# Side-chain substitutions in a minibinder against a Bacillales iron ABC transporter permease

The binder covered a surface built around one helix of the target, an iron ABC transporter permease from Bacillales, represented here by what may be a single domain. That helix presented H57, E58, R60, C61, F62, Q64, S65 and A66. Beside it lay a charged loop, D51 to K54, and a strand-and-loop segment, R44 to P47. Nothing here was measured: all structures and effects on binding are computed predictions.

Target sequence: MIVRMEDIKIIDNYVTIQTTTPMKVVSSAMHNPGFGYYTHLLNRSVPKTYDERKPHHELRCFLQSAGFPIDKTVAMMTAVDARFATIREFTYEGLHLVVMITAGLGNAVDITRAFHRQEQYHAGTINTWVLINGKLSDEALFQAMISTTEAKVKALIDENITDPTTGTLATGTSTDSLLIASTEEGDFHQYAGPITMLGKVIGHGVYETMREAIQKYKKEKEANPL

Starting binder sequence: DDDEDDKYYGPVDLERFIAEMKELKRKKLRGKSPAEFRAMFLRFARSGEAYRRFRDAVEDEDLFHFAFLARHEGRRLLREGVTADEIVRRVYR

In silico complex, binder last:
Amino acid sequence: MIVRMEDIKIIDNYVTIQTTTPMKVVSSAMHNPGFGYYTHLLNRSVPKTYDERKPHHELRCFLQSAGFPIDKTVAMMTAVDARFATIREFTYEGLHLVVMITAGLGNAVDITRAFHRQEQYHAGTINTWVLINGKLSDEALFQAMISTTEAKVKALIDENITDPTTGTLATGTSTDSLLIASTEEGDFHQYAGPITMLGKVIGHGVYETMREAIQKYKKEKEANPL
Amino acid sequence: DDDEDDKYYGPVDLERFIAEMKELKRKKLRGKSPAEFRAMFLRFARSGEAYRRFRDAVEDEDLFHFAFLARHEGRRLLREGVTADEIVRRVYR
Repeated sequence: MIVRMEDIKIIDNYVTIQTTTPMKVVSSAMHNPGFGYYTHLLNRSVPKTYDERKPHHELRCFLQSAGFPIDKTVAMMTAVDARFATIREFTYEGLHLVVMITAGLGNAVDITRAFHRQEQYHAGTINTWVLINGKLSDEALFQAMISTTEAKVKALIDENITDPTTGTLATGTSTDSLLIASTEEGDFHQYAGPITMLGKVIGHGVYETMREAIQKYKKEKEANPL
Repeated sequence: DDDEDDKYYGPVDLERFIAEMKELKRKKLRGKSPAEFRAMFLRFARSGEAYRRFRDAVEDEDLFHFAFLARHEGRRLLREGVTADEIVRRVYR
């Protein structure tokens, strides 16, 4: 099984991919976080007015009603419209990966200056998928998360995204989520740090995709300034 | 607006809806008559305010799920022409 950007579907209110065999996944998703093997990935759009007091319960009910297999699905939520998902595919020297990002930057945060942050009105978040055609060790999955985060921060810096509370450069949002998945077919990758070819392609791919996602956010904000 | 929110919940599968409602009835509404079930279902299907008030107060996960289904799927089934009587008949069959 080879995952391609065309396998990601945008359906009304969510970005999804379904695979014939389980992928090895690590994530900070709201539904089925941590390590596991899953056939369904979901990035669900919710309205900016989403006001659930029990969002885990509501998401589970949504998954059941929409026909997603609860134990085989990893799911995250965003106030970003699914139609504005940025999906890019990268191939270099036999490596092949797909990046999906939805970026809402209304609640951008400098994580180093967050002690005085209070409740924020904006429901913005950055949700990132990195789908890798290959076999990854457990430590490579963790290193891929690290490499992805570094590339995200670099993209935010280069796009001059600031924390509106502190006035300093942002490192993410208050609610970012990240998912790394491997198909477990093809070449084996023991590590995914910046000196490995896998880490290099992750770093470049996430950076380029994140900058494009930030530009979509900026255009959308200009069209709807408040 | 209810129509705007519908896009965030996807299409409804009647057979799955009935199966889920049967299970919830068995687990939490076992003693309810068809008329009582119908009234509870319609309360949430017909009123977003009643649904949100209950949703925010309820502790039981299965009762939460019942209200969720009534509001986000039941309401749409009614709009598509499935009657409350047909739903109750299938759930109690």

In the starting model of the 93-residue minibinder, helix 5 lay against the target helix through E61, F64, H65, F68 and E73. Binder R55, D56, V58 and E59 met the charged loop, Y8 rested on the strand-and-loop segment, and R16 reached target S65 and G67. Each design was made from the running best and compared with it. All substitutions refer to the binder.

## 1. F68L

F68L was predicted to weaken binding to the target greatly. In helix 5, the phenylalanine had rested against target E58, C61 and F62, whereas with leucine no reliable complex could be modelled. Leucine is hydrophobic but smaller and branched, which suggested that this patch needed a broad, flat ring. The starting design remained the running best.

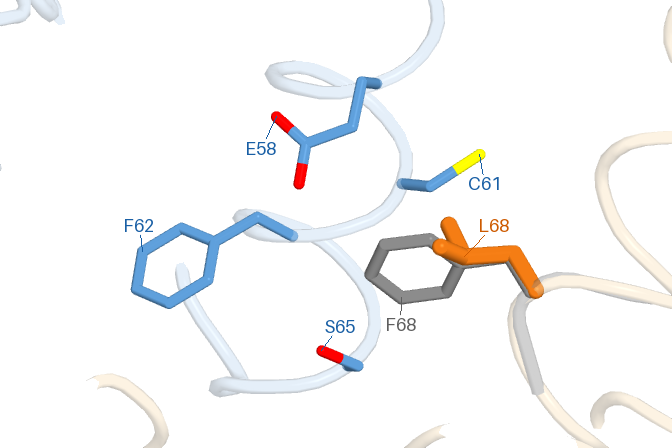
F68L superimposed on the earlier design's pose near target E58, C61, F62 and S65, with the old side chain gray, the new one orange and target residues blue. Only one of the repeated predictions is pictured each time, with dashes for its possible hydrogen bonds; the text follows the consensus of the predictions, so the two can differ.

## 2. R55Y

With R55Y, predicted binding went down sharply. The arginine, in helix 4, had formed salt bridges with target D51 and E52 and lain against E52. The tyrosine variant had no dependable placement on the target, plausibly because a neutral ring could not complement these acidic residues. The substitution was dropped.

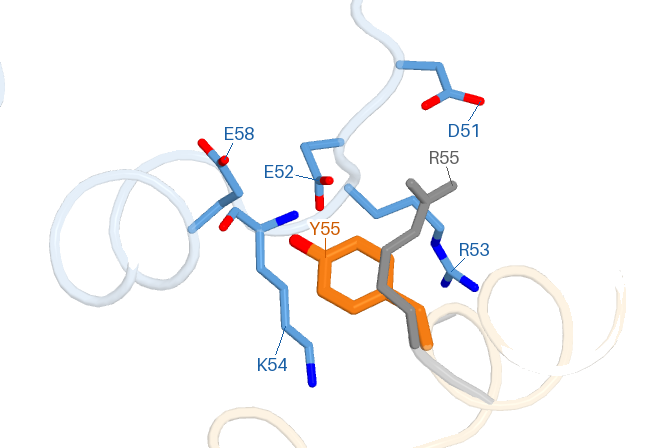
R55Y overlaid on the earlier design's pose, with target D51, E52, R53, K54 and E58.

## 3. Y8E

A binder carrying Y8E was expected to underperform the running best by a wide margin. The tyrosine in helix 1 had covered target S45, V46 and P47, and the glutamate variant yielded no trustworthy bound structure. A flexible, charged side chain was probably a poor cover for nonpolar valine and proline. Y8 was retained.

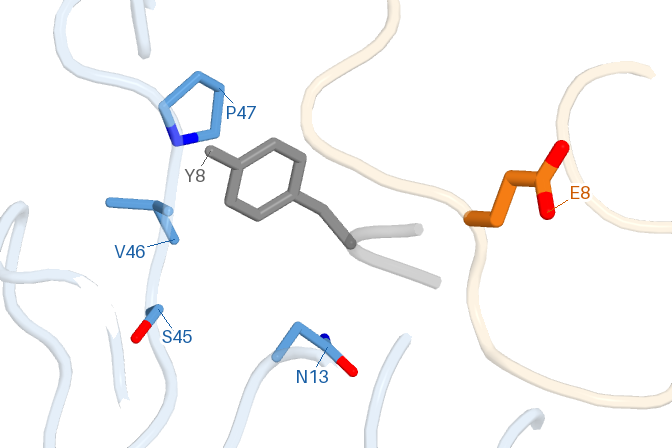
Y8E superimposed on the earlier design's pose, beside target N13, S45, V46 and P47.

## 4. K7Q

K7Q left predicted binding essentially unchanged. Lysine and glutamine at this helix 1 position both only grazed target N13, so the positive charge appeared to contribute little. Elsewhere, the salt bridge from binder E59 to target K54 disappeared without evident cost. The substitution was not carried forward.

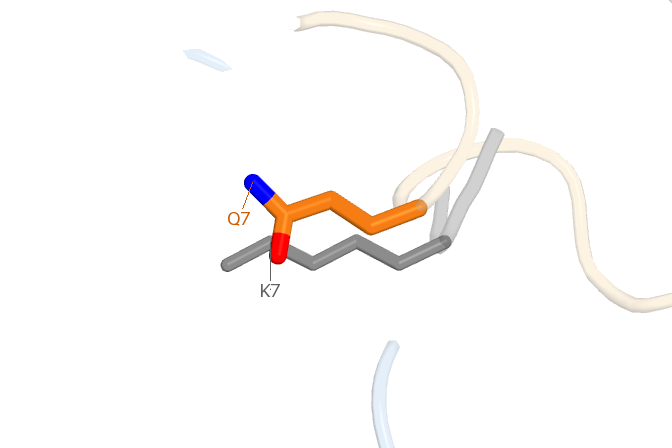
Close-up of K7Q, with no target residue near enough to be drawn.

## 5. R55E

Modelled binding fell steeply with R55E. The arginine's salt bridges to target D51 and E52 gave way to a complex too uncertain to interpret. Glutamate would bring a negative charge to an already acidic patch. Taken with R55Y, this pointed to a need for the long, positively charged side chain, and R55 stayed.

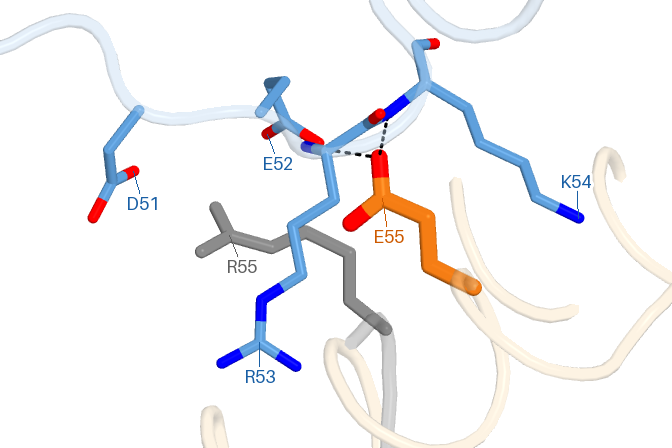
Close-up of R55E with target D51, E52, R53 and K54.

## 6. F68M

With F68M included, the binder was predicted to fall far short of the running best. No credible arrangement replaced the phenylalanine's packing against target E58, C61 and F62. Methionine is hydrophobic and flexible enough to adapt to many pockets, so the result strengthened the inference that ring shape mattered here. It was not adopted.

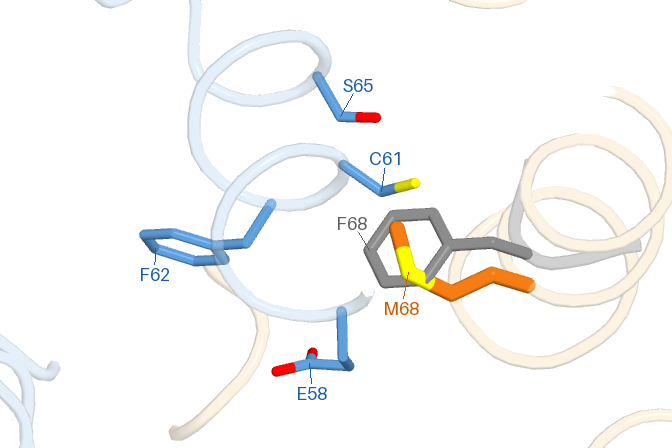
Close-up of F68M with target E58, C61, F62 and S65.

## 7. H65V

H65V weakened predicted binding to the target. The histidine in helix 5 had touched both target C61 and Q64, while the shorter valine reached only C61. Lost coverage of Q64 may have been responsible, as may valine's low preference for helices. The bridge from binder E59 to target K54 also vanished, though it had done so harmlessly with K7Q. H65 was kept.

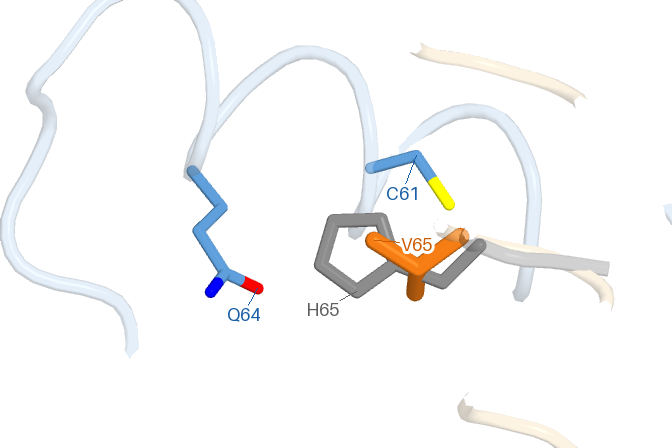
Close-up of H65V with target C61 and Q64.

## 8. F68Y

With F68Y, computed binding went up. Tyrosine preserved the ring's packing against target E58, C61 and F62 and added a hydrogen bond to E58. Its hydroxyl apparently suited a patch with a carboxylate next to nonpolar surface. Farther away, binder K7 gained a salt bridge to target D81, and the backbone of binder Y8 gained a hydrogen bond to target R44. This design became the running best.

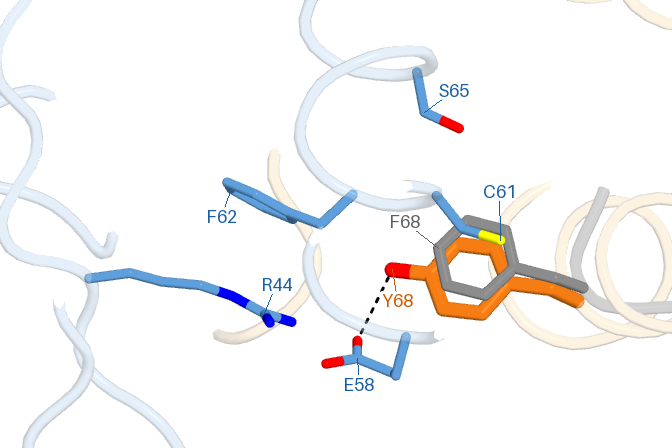
Close-up of F68Y with target R44, E58, C61, F62 and S65.

## 9. D56E

The binder bearing D56E was expected to do much worse than the running best. In helix 4, aspartate had lain against target R53, and the longer glutamate kept that contact while adding a salt bridge. Binder Y51 also gained a hydrogen bond to target E52, while binder K7 lost its bridge to target D81. These mostly favorable-looking changes did not explain the decline, and D56 was retained.

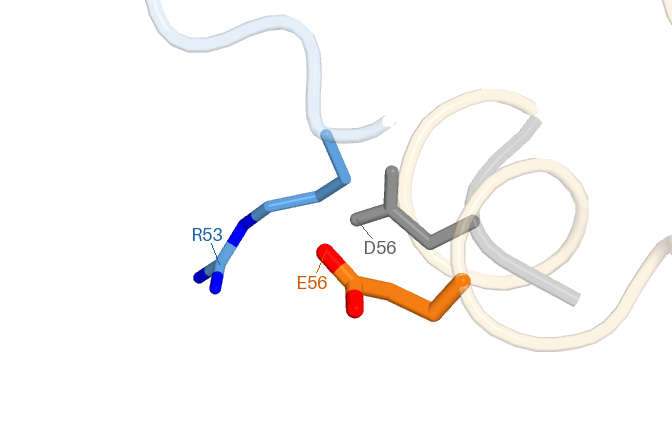
Close-up of D56E with target R53.

## 10. Y68Q

Y68Q was predicted to weaken binding severely. Tyrosine had combined a hydrogen bond to target E58 with packing against E58, C61 and F62, but glutamine left the binder without a well-defined position. Glutamine can donate hydrogen bonds, yet like leucine and methionine it lacks a ring, which seemed to be the basic requirement. Y68 stayed in place.

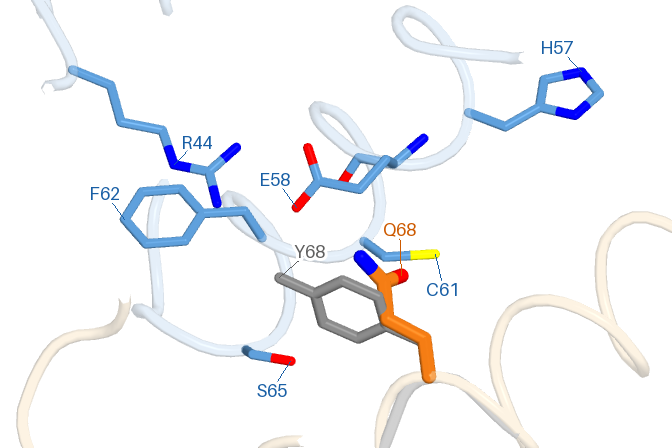
Y68Q overlaid on the earlier design's pose, with target R44, H57, E58, C61, F62 and S65.

## 11. E73Y

Predicted binding rose with E73Y. The glutamate in helix 5 had hydrogen-bonded to target S65, and tyrosine instead lay against that residue. Binder E20 now hydrogen-bonded to S65 and binder R16 packed against target G67, while the bridge from binder K7 to target D81 was lost. The ring may have helped by covering the serine while another residue met its polar needs. The new running best carried F68Y+E73Y.

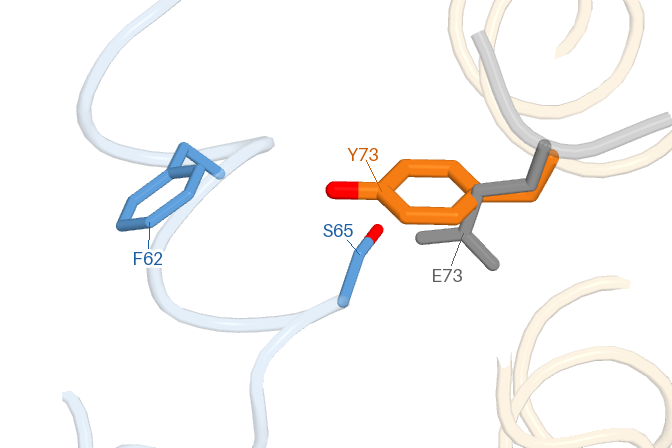
Close-up of E73Y with target F62 and S65.

## 12. Y92F

With Y92F, the binder was predicted to track the running best closely. Neither aromatic residue at this helix 6 position made persistent contact with the target, so removing the hydroxyl had little apparent consequence. The running best was unchanged.

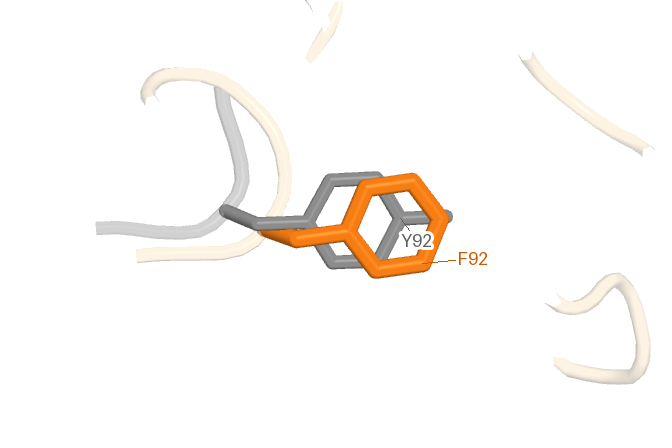
Close-up of Y92F, with no target residue within drawing range.

## 13. R53A

R53A left modelled binding about the same. Binder R53 shared helix 4 with R55 and D56, but neither it nor the alanine engaged the target consistently. In contrast to position 55, this position seemed to have no need for arginine. The substitution was not taken forward.

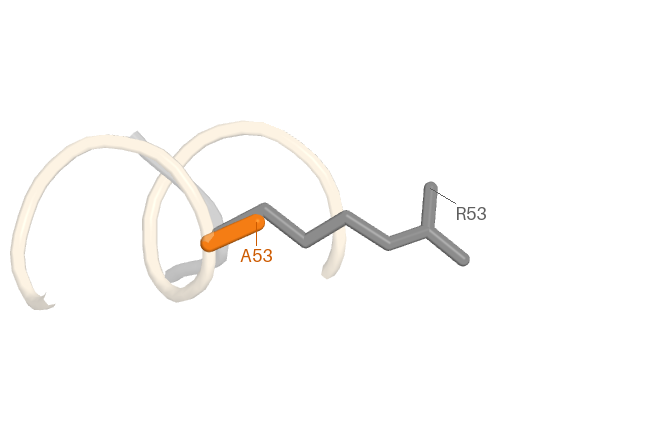
Close-up of binder R53A, with no target residue close enough to appear.

## 14. Y8F

With Y8F, expected binding stayed put. Phenylalanine reproduced the tyrosine's packing on target S45, V46 and P47, along with its backbone hydrogen bonds to N13 and R44. Binder D56 exchanged a backbone hydrogen bond with target R53 for a salt bridge. Read alongside Y8E, the result suggested that the ring was useful and the hydroxyl dispensable. Y8 remained in the running best.

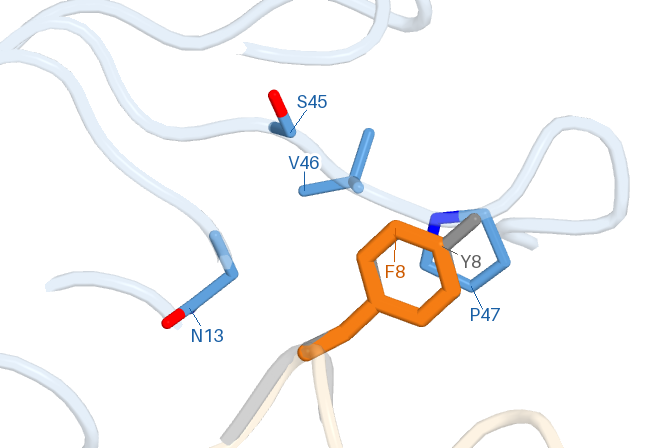
Close-up of Y8F with target N13, S45, V46 and P47.

## 15. E61R

A binder containing E61R was predicted to perform much like the running best. The glutamate in helix 5 had formed a salt bridge with target R60 and both hydrogen-bonded to and packed against H57. Arginine kept only the packing and brought a like charge near R60. Binder K7 lost a backbone hydrogen bond to target N13, and binder D56 made the same exchange as with Y8F. The tolerance of charge reversal suggested that the R60 bridge contributed little, perhaps because of exposure to solvent. E61 was kept.

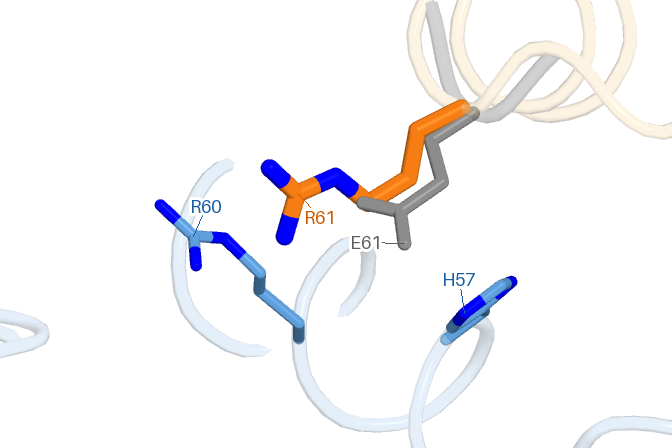
Close-up of E61R with target H57 and R60.

## 16. E20N

E20N strengthened predicted binding to the target. In helix 2, glutamate had lain against target Q64 and S65 and hydrogen-bonded to S65. The shorter asparagine instead hydrogen-bonded to the backbone of Q64, plausibly because its amide can donate to a carbonyl, as a carboxylate cannot. At target S65, binder H65 gained a hydrogen bond and L69 gained packing, while R16 withdrew. Binder R55 stopped packing against target E52 but kept its salt bridges. The substitution was adopted.

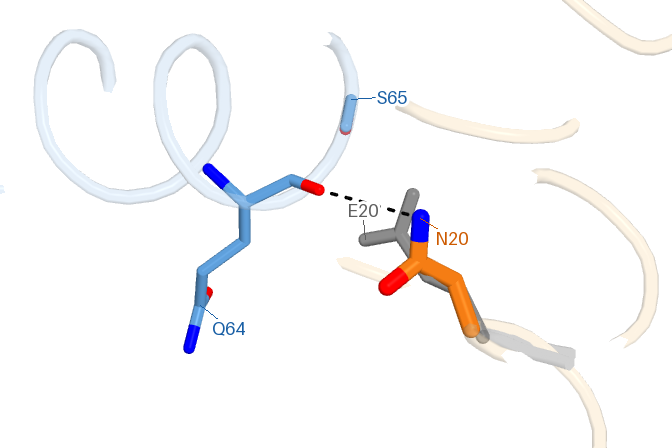
Close-up of E20N with target Q64 and S65.

## Final design and preferences of the target

The best design overall carried E20N+F68Y+E73Y. It had a confidently modelled interface and was predicted to bind far better than the starting design.

Final binder sequence: DDDEDDKYYGPVDLERFIANMKELKRKKLRGKSPAEFRAMFLRFARSGEAYRRFRDAVEDEDLFHFAYLARHYGRRLLREGVTADEIVRRVYR

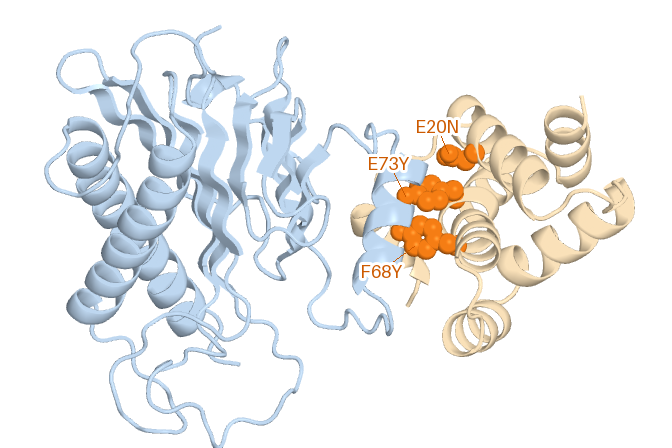
The whole final complex, with the target pale blue, the binder pale orange and side chains that differ from the start as orange spheres.

The predictions favored an aromatic ring at binder position 68 against target E58, C61 and F62, preferably tyrosine, which also hydrogen-bonded to E58. They favored another ring at position 8, either tyrosine or phenylalanine, over target S45 to P47, and arginine at position 55 facing target D51 and E52. Around target Q64 and S65, the preferred binder residues were histidine at 65, tyrosine at 73 and asparagine at 20. Binder R16, E59, F64 and L69 also contacted the target but were never varied.

The substitutions to avoid, by prediction, were non-aromatic residues at 68, glutamate at 8, tyrosine or glutamate at 55, valine at 65 and lengthening D56 to glutamate. Binder positions 7, 53, 61 and 92 tolerated the changes tried. Overall, the models favored well-placed rings, a positive charge at the acidic loop and suitably matched hydrogen bonds, while an added salt bridge was no guarantee of improvement.